# A helical minibinder for a NO VEIN C-terminal domain protein

The target is a Protein NO VEIN C-terminal domain-containing protein from Bacillota: MSNYSEKEIIAVAIKLLEESGAMTTTELKEALFEEMNPTGNDLGKNKNRTDTKFDQKVRNMVSHRENNELLKYCEYQKVGRNGVLRSKSLSKTQIDEVETQEVQERKRKKRNFRAKIVDFDEINARNKVLGQKGEEYVLQYEKERLPTELSDKVIHVAVEEGDGAGYDILSYDRSGKPKFLEVKTTTGPKYTPFYLSANEKSFLEVYKEDAEIVRVYNFNEQTGQADMYRISGKEFFDKMNVTPIAYKVTVKEE

The starting binder has 85 residues: MSSSSSDVSPEELEALTYGLVRYLRSKDDPAERAKRRADLEALVAKIFPGIPSEYVDALFNAETLGEGSDVLFEMVLEKRERAAR

A model of the two together, with the target as the first chain:
Amino acid sequence: MSNYSEKEIIAVAIKLLEESGAMTTTELKEALFEEMNPTGNDLGKNKNRTDTKFDQKVRNMVSHRENNELLKYCEYQKVGRNGVLRSKSLSKTQIDEVETQEVQERKRKKRNFRAKIVDFDEINARNKVLGQKGEEYVLQYEKERLPTELSDKVIHVAVEEGDGAGYDILSYDRSGKPKFLEVKTTTGPKYTPFYLSANEKSFLEVYKEDAEIVRVYNFNEQTGQADMYRISGKEFFDKMNVTPIAYKVTVKEE
Amino acid sequence: MSSSSSDVSPEELEALTYGLVRYLRSKDDPAERAKRRADLEALVAKIFPGIPSEYVDALFNAETLGEGSDVLFEMVLEKRERAAR
Repeated sequence: MSNYSEKEIIAVAIKLLEESGAMTTTELKEALFEEMNPTGNDLGKNKNRTDTKFDQKVRNMVSHRENNELLKYCEYQKVGRNGVLRSKSLSKTQIDEVETQEVQERKRKKRNFRAKIVDFDEINARNKVLGQKGEEYVLQYEKERLPTELSDKVIHVAVEEGDGAGYDILSYDRSGKPKFLEVKTTTGPKYTPFYLSANEKSFLEVYKEDAEIVRVYNFNEQTGQADMYRISGKEFFDKMNVTPIAYKVTVKEE
Repeated sequence: MSSSSSDVSPEELEALTYGLVRYLRSKDDPAERAKRRADLEALVAKIFPGIPSEYVDALFNAETLGEGSDVLFEMVLEKRERAAR
């Protein structure tokens, strides 16, 4: 029956990374499972999850990397939503081979993405600044309209560019029920069109009266003055014309 | 709660959002971070039974509240999708 400690898992992880040069955290988790062949308690399932207690120990090893021995022997780099661990003891040849294949593919993808983003990037940077100012306007409005106990609970959620999902502000109605606000800002007049991502549209569909679009319009960038209207997810699709303008294309899993 | 087992209520999403905030703010205190991670893991397990581990990994790899909040909503959508199958 196995009950591996985090220290024992780290020791094997370092060996595997020295042999392979580099692994994603997913690859490492699979390799550790194969190498250590956990049994008994380590095969126990976490309640309401598909992974094992051993899998959780591997996640803890990576999550606690700043405070355990892992980074003494390898480097960690977040790539997208995943991590890559690289052995510090890689030979020059292994580094060159891994770097040539994986890094060239990443550099090519990053270069294509960056060329696309540089053309779009200046427009998005201007729109991002305007959007942040509009969010700050609404954040202040929400904090002023609510009693102190609720006002102190209002959270400004930073939204990444691109395929962001969710909402910009966690706020409340006067009864203390959560309201999820998505802010859409323009310097233009009230009826200036705005865009939704698929996830923003889904958020309104899922949360209905608990989600709102707050449209900030006539925004004066020099004074910070603006007008606004609000529309709940419950009413949104009855009152707004929504026309698809783009589709996300992915390869099917088969 | 009025929502079915396939939905994540507004109160559940609020709790997840605060759990994420506390986790992110604890990055410089190992004991606090372990506690906040365990608390959020428990909440995730309760709200998202059977969620693929890739979502959990992405959530705990998030570096900003916005990034993590995006993952949380993707988990909400995944739960709805699985219930509809």

The site combines the target's helical residues K153, S202, F203, V206 and Y207, strand residues L170, Y172, P178 and F180, and loops carrying I155, V157 and the stretch from D163 to Y167. The binder meets it mainly with helices 1 and 4, while helices 2 and 3 reach other parts of the target. Every structure and binding outcome here is a prediction, with no measured affinity behind it.

Swaps always refer to the binder. Each trial is compared with the current lead, the best design so far, initially the starting sequence.

## Around the target's F203 and Y207

Q: What happens with P10→F + G50→Q?

A: The pair is predicted to diminish binding sharply. In the current lead, P10 nestles among the target's P178, F180, Y207 and D210, and G50 makes a backbone hydrogen bond with target N48. The variant cannot be placed reliably, so its contacts are unknown. Phenylalanine may be too bulky for the proline's niche, but losing a flexible loop glycine could also matter.

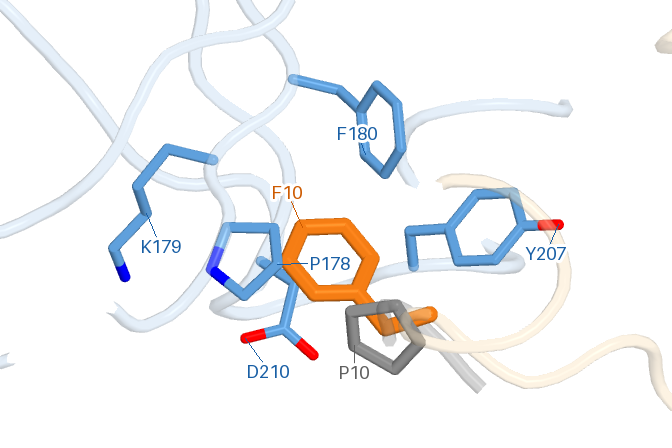
P10→F near target P178, F180, Y207 and D210, with the old side chain gray, the new one orange and target residues blue. In every panel, a dashed line is a polar contact in that particular model; the text goes by what most predictions agree on, which may be fewer bonds.

Q: How does E11→K + F73→Y fare?

A: It is predicted to diminish binding. K11 still touches target P178 despite the reversed charge. F73 lies against the target's G166, N199, S202, F203, V206 and Y207, whereas Y73 keeps only S202 and F203, and the binder settles differently. The added hydroxyl may fit poorly on this largely nonpolar patch.

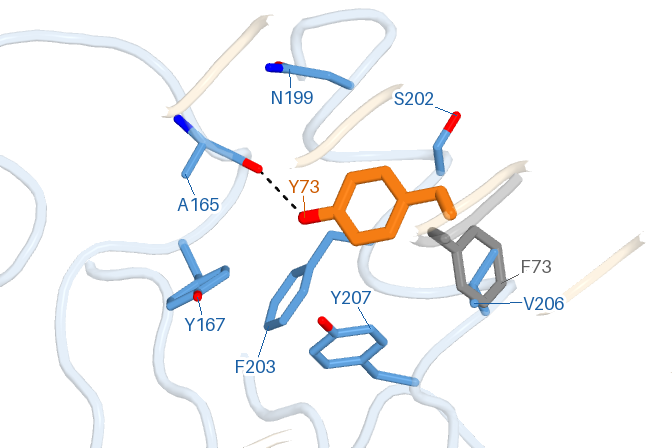
F73→Y beside target S202, F203, V206 and Y207, with the old binder laid onto the new pose.

Q: And F73→V + V76→A?

A: Predicted binding is about unchanged. V73 keeps target G166 and F203 and adds A165 and Y167, while position 76 stays at the margin. The binder's L77 now reaches target N199 and V206, which F73 used to cover. A smaller hydrophobic residue seems tolerable here, perhaps because a neighbour fills in.

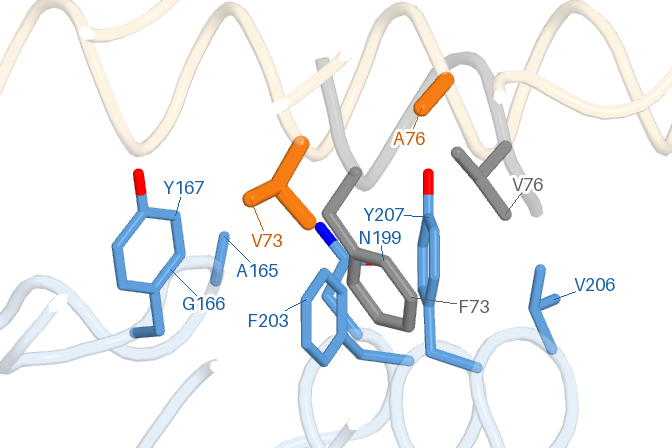
F73→V and V76→A near target A165, Y167, F203 and Y207.

## The flanks and the helix 1 edge

Q: What does R37→L + E41→Q do in helix 2?

A: It leaves predicted binding much as it is. R37's hydrogen bond to target S63 gives way to leucine resting against target R59 and N60. Q41 sits closer against target Q56 than the glutamate does and hydrogen-bonds to target R59. This outlying patch apparently accepts either arrangement.

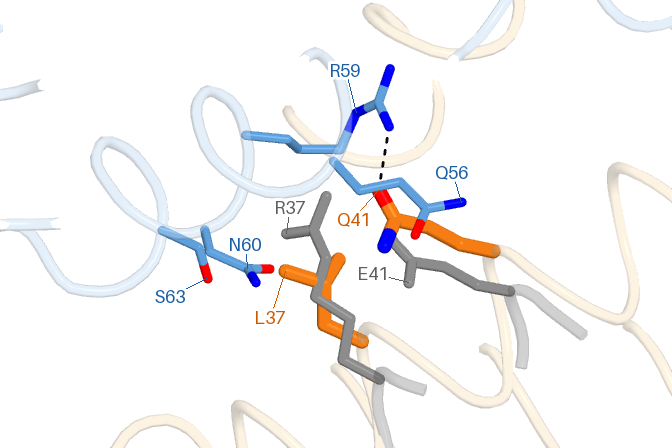
R37→L and E41→Q with target Q56, R59, N60 and S63.

Q: What about S69→L + R80→S in helix 4?

A: No real change in binding is predicted. S69 only grazes the target's V157 and Y167, and leucine makes fuller contact with them. Shortening R80, however, gives up target V206. The gain and loss may cancel, or both may be minor.

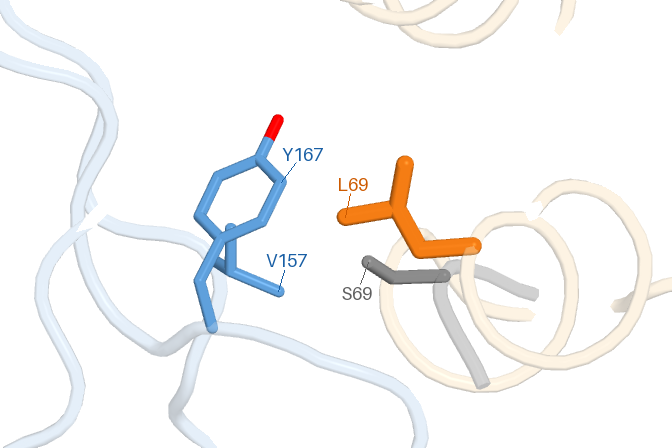
S69→L beside target V157 and Y167.

Q: Where does L13→V + V56→Q + L77→E leave the design?

A: These swaps are predicted to diminish binding greatly. L13 spans the target's F180, F203 and Y207, but the shorter valine misses F203. Q56 loses V56's contact with target R49, E77 hydrogen-bonds to target S202 where leucine simply rests against it, and F73 leaves target Y207. Thinner coverage of the aromatic cluster is a plausible cause, though no swap is isolated.

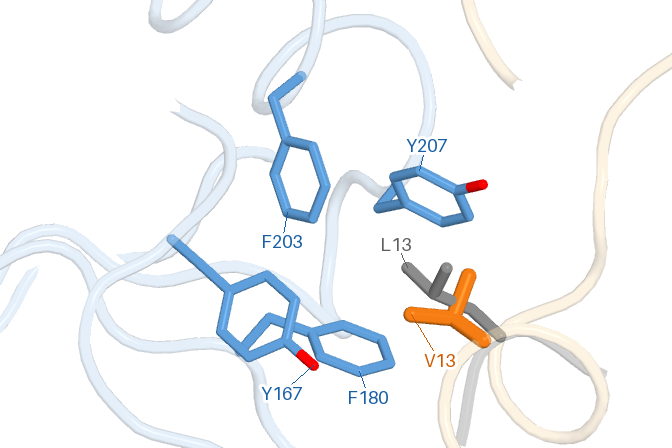
L13→V among target Y167, F180, F203 and Y207.

Q: What follows from E14→S + P30→A + P52→A?

A: Binding is predicted to hold roughly steady. E14 forms a salt bridge with target K153 and a hydrogen bond with target Y172. Serine makes neither, lying instead against target L170 and P178, and the alanines only brush the target. The salt bridge looks dispensable, although a new hydrogen bond from D70 to target N199 may compensate.

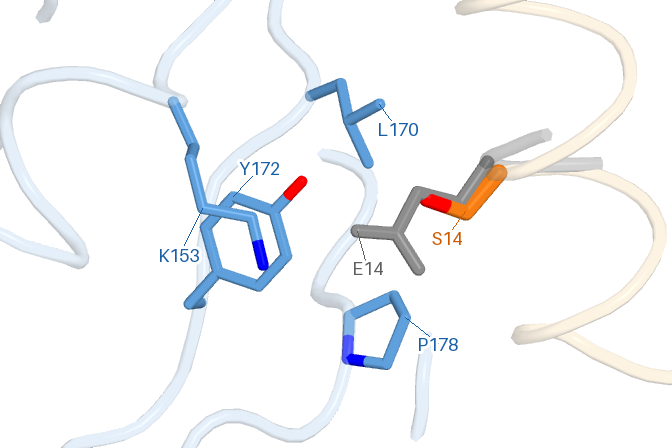
E14→S with target K153, L170, Y172 and P178.

Q: How does the design respond to D57→N + F73→Q?

A: The swaps are predicted to diminish binding. Neutral N57 loses the salt bridge to target R59. Q73 leaves the target's F203, V206 and Y207 for A165 and G166, hydrogen-bonding to the G166 backbone as the binder repositions. That bond may be poor payment for lost hydrophobic contact, but the missing salt bridge could contribute too.

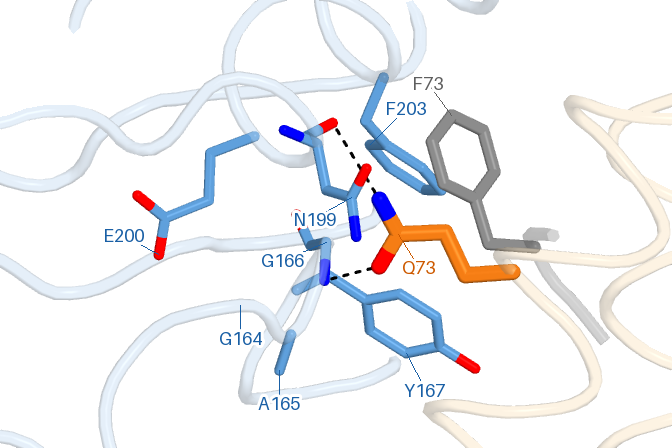
F73→Q near target A165, G166, Y167 and F203.

## Helix 1 across the target's strands

Q: What comes of L13→F + Y18→H?

A: This pair is predicted to boost binding. F13 keeps the target's F180, F203 and Y207 and also reaches Y167, so a larger ring appears to suit this aromatic cluster. H18 gives up tyrosine's hydrogen bond to the target K153 backbone and its contact with L170, but lies against target K153 and I155 and hydrogen-bonds to Y172. Either swap could be responsible, and both enter the current lead.

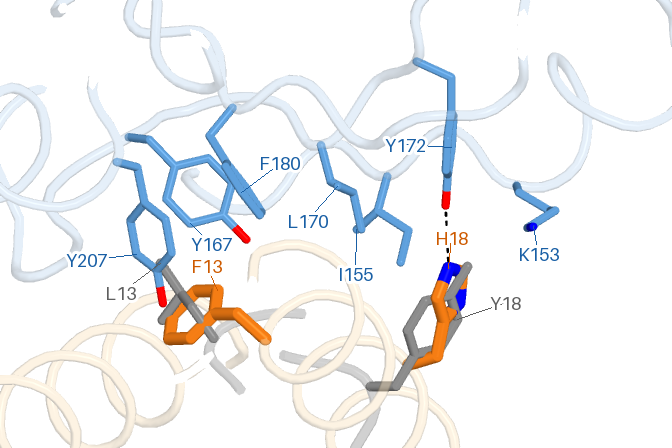
L13→F and Y18→H with target K153, I155, Y167, Y172, F180 and Y207.

Q: What is the effect of F13→N + E14→H + F73→Y?

A: Together they are predicted to diminish binding severely. No trustworthy placement emerges, so there are no new contacts to compare. The swaps remove F13's ring from the aromatic cluster, E14's charge from beside target K153, and the purely hydrocarbon ring at 73. Making both hydrophobic positions more polar at once may be too much.

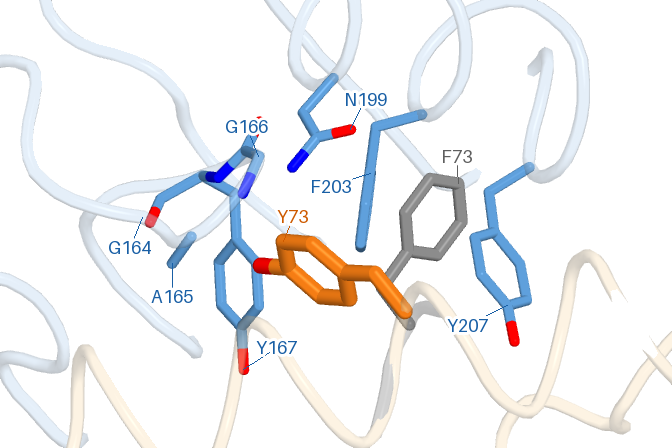
F73→Y near target G166, Y167, F203 and Y207, with the variant laid onto the earlier design's pose.

Q: How about T17→V + R33→H + L65→V?

A: The combination is predicted to boost binding. V17 touches target L170 as threonine does, V65 keeps target V157, and position 33 stays clear of the target. Elsewhere, H18 gains a hydrogen bond to the target K153 backbone, and S69 gains one to target Y167. Replacing threonine's hydroxyl with a methyl may suit the neighbouring leucine, though that is not tested alone. All three swaps join the current lead.

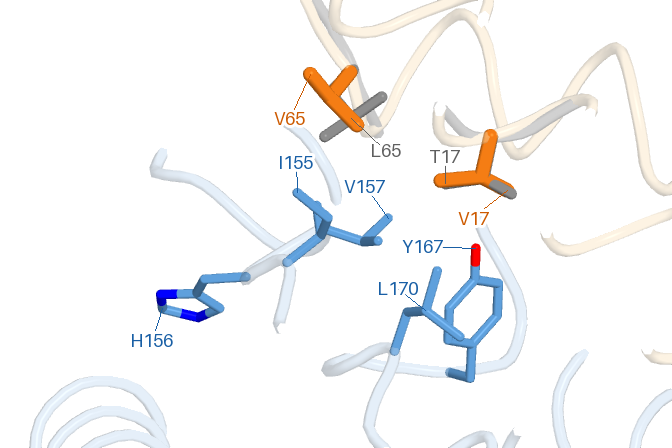
T17→V and L65→V beside target I155, V157, Y167 and L170.

Q: What does E14→N + D70→Y bring?

A: Predicted binding stays about level, although the binder sits differently. N14 loses the salt bridge to target K153 and contact with L170 but keeps the hydrogen bond to Y172. Y70 retains target A165, giving up G164 and the hydrogen bond to N199. Neither acidic side chain seems essential.

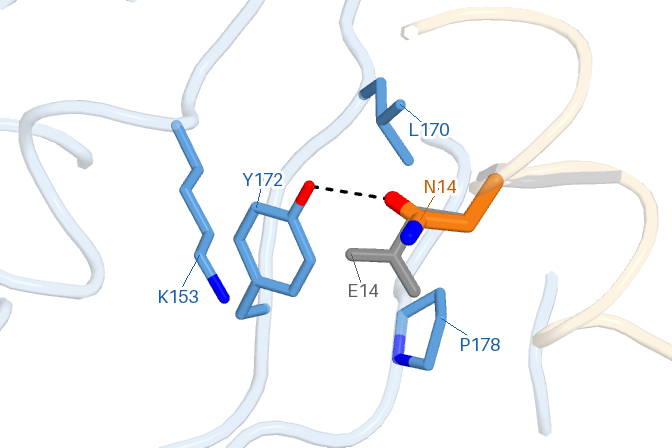
E14→N with target K153, L170, Y172 and P178.

## Helix 4 between the target's loop and helix

Q: What happens with F13→S + F73→I + R80→I?

A: The set is predicted to diminish binding substantially. S13 touches target F180 and hydrogen-bonds to Y207 but no longer reaches Y167 or F203. I73 moves from the target's helix to G166 and Y167, while I80 keeps target V206. The binder's V8 and P10 also lose target Y207. Since valine at 73 is tolerated in an earlier trial, suspicion falls on position 13, or on losing both rings together.

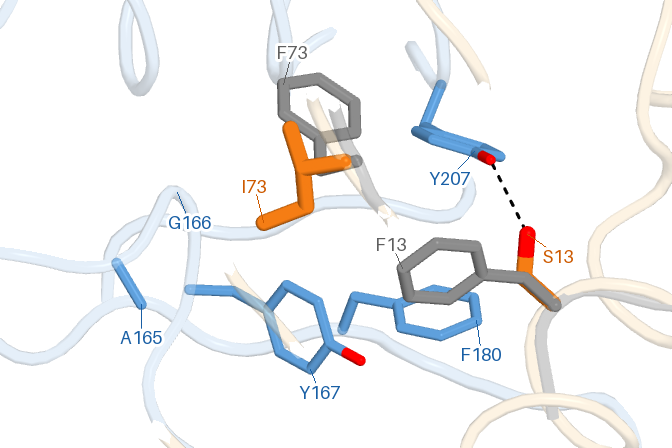
F13→S and F73→I near target G166, Y167, F180 and Y207, with the old binder laid onto the new pose.

Q: And with V8→I + E14→A + F73→E?

A: These are predicted to diminish binding by a wide margin. I8 preserves the backbone hydrogen bond to target Y207, and A14 loses the polar links to target K153 and Y172. E73 keeps target F203 but abandons S202, V206 and Y207, hydrogen-bonding to the G166 backbone. Serine at 14 loses the same links without evident harm, so charge at 73 is the likelier problem.

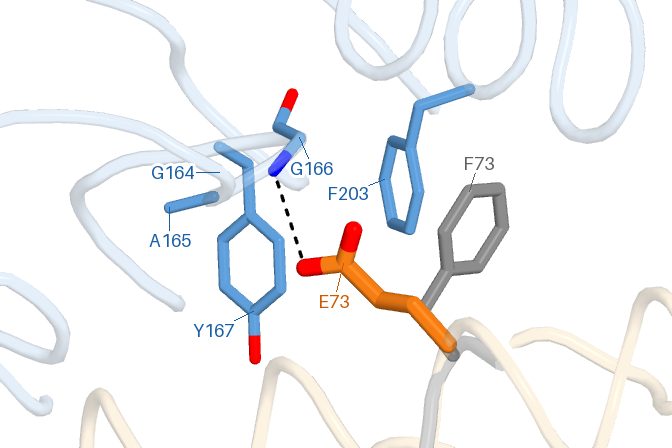
F73→E among target A165, G166, Y167 and F203, with the old binder laid onto the new pose.

Q: How does F73→K + R80→M turn out?

A: It is predicted to diminish binding steeply. K73 forms salt bridges with the target's D168 and E182, but of F73's partners it retains only F203. M80 just skims target V206, and F13 loses target Y167 and Y207. The new ion pairs apparently cannot repay the disturbed hydrophobic packing.

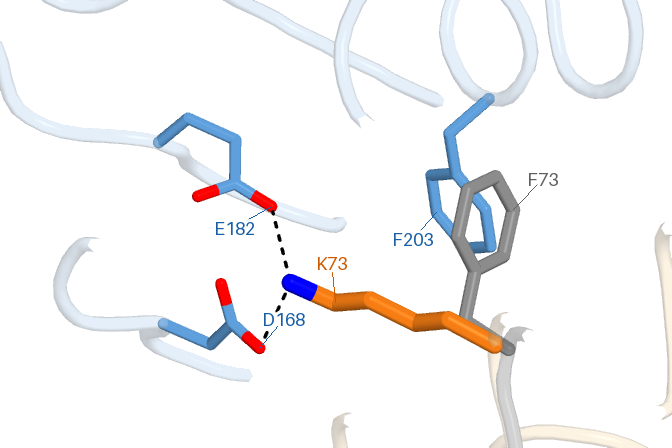
F73→K with target D168, E182 and F203, with the old binder laid onto the new pose.

Q: What results from P10→L + F73→Y?

A: This pair is predicted to diminish binding strongly. L10 gains target K177 and P178 but loses Y207. Y73 hydrogen-bonds to target S202 and the F203 backbone, yet lets go of V206 and Y207. H18 also loses its bond to the target K153 backbone. Both swaps withdraw from target Y207, which may outweigh the added hydrogen bonds.

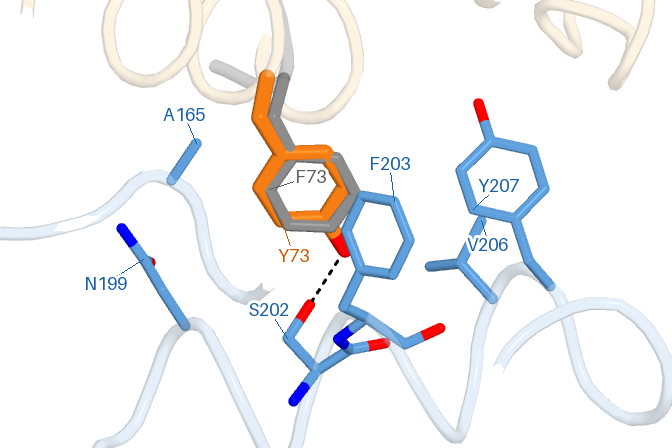
F73→Y beside target S202, F203, V206 and Y207.

Q: What do N61→A + D70→K do?

A: They are predicted to boost binding. Position 61 has no lasting target contact before or after. K70 keeps target G164 and A165 and exchanges aspartate's hydrogen bond to N199 for one to the D163 backbone. A long, positive side chain plausibly suits this acidic loop, though alanine could also help by stabilizing helix 3. Both swaps pass into the current lead.

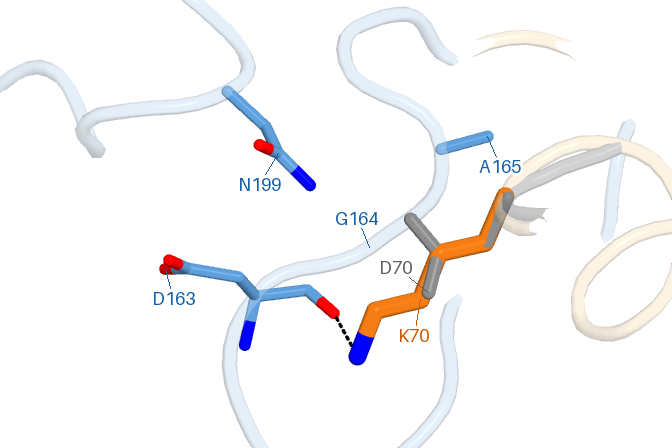
D70→K with target D163, G164, A165 and N199.

## What this target wants

The best design overall carries L13→F + T17→V + Y18→H + R33→H + N61→A + L65→V + D70→K. It is predicted to bind far better than the start, with a confidently modelled interface.

Its sequence is: MSSSSSDVSPEEFEALVHGLVRYLRSKDDPAEHAKRRADLEALVAKIFPGIPSEYVDALFAAETVGEGSKVLFEMVLEKRERAAR

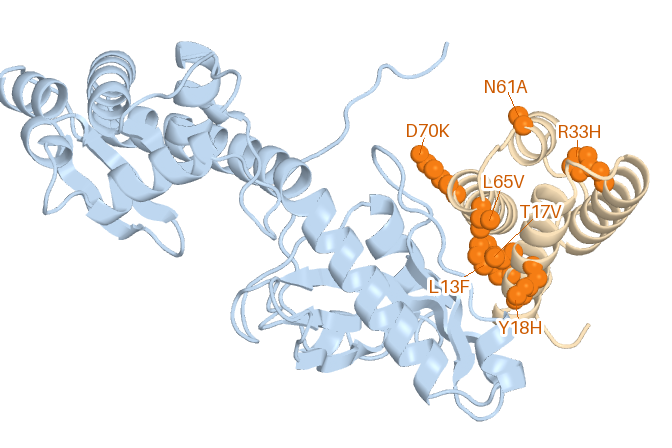
The whole final complex, with the target pale blue, the binder pale orange and side chains that differ from the start as orange spheres.

Because swaps always come in groups, preferences at single positions are inferences. The predictions favor a hydrophobic centre, with binder F13 against the target's Y167, F180, F203 and Y207, and binder F73 against its S202, F203, V206 and Y207. Around that centre they favor the binder's compact P10, V17 against target L170, V65 against target V157, H18 hydrogen-bonding to target Y172 and the K153 backbone, and K70 reaching the target D163 backbone.

There is some latitude: binder position 14 tolerates serine or asparagine, 73 tolerates valine in one setting, and the outlying 37 and 41 accept change. The predictions argue against enlarging P10, putting small or polar residues at 13, and placing tyrosine, glutamine or a charge at 73, even when these offer new hydrogen bonds or salt bridges.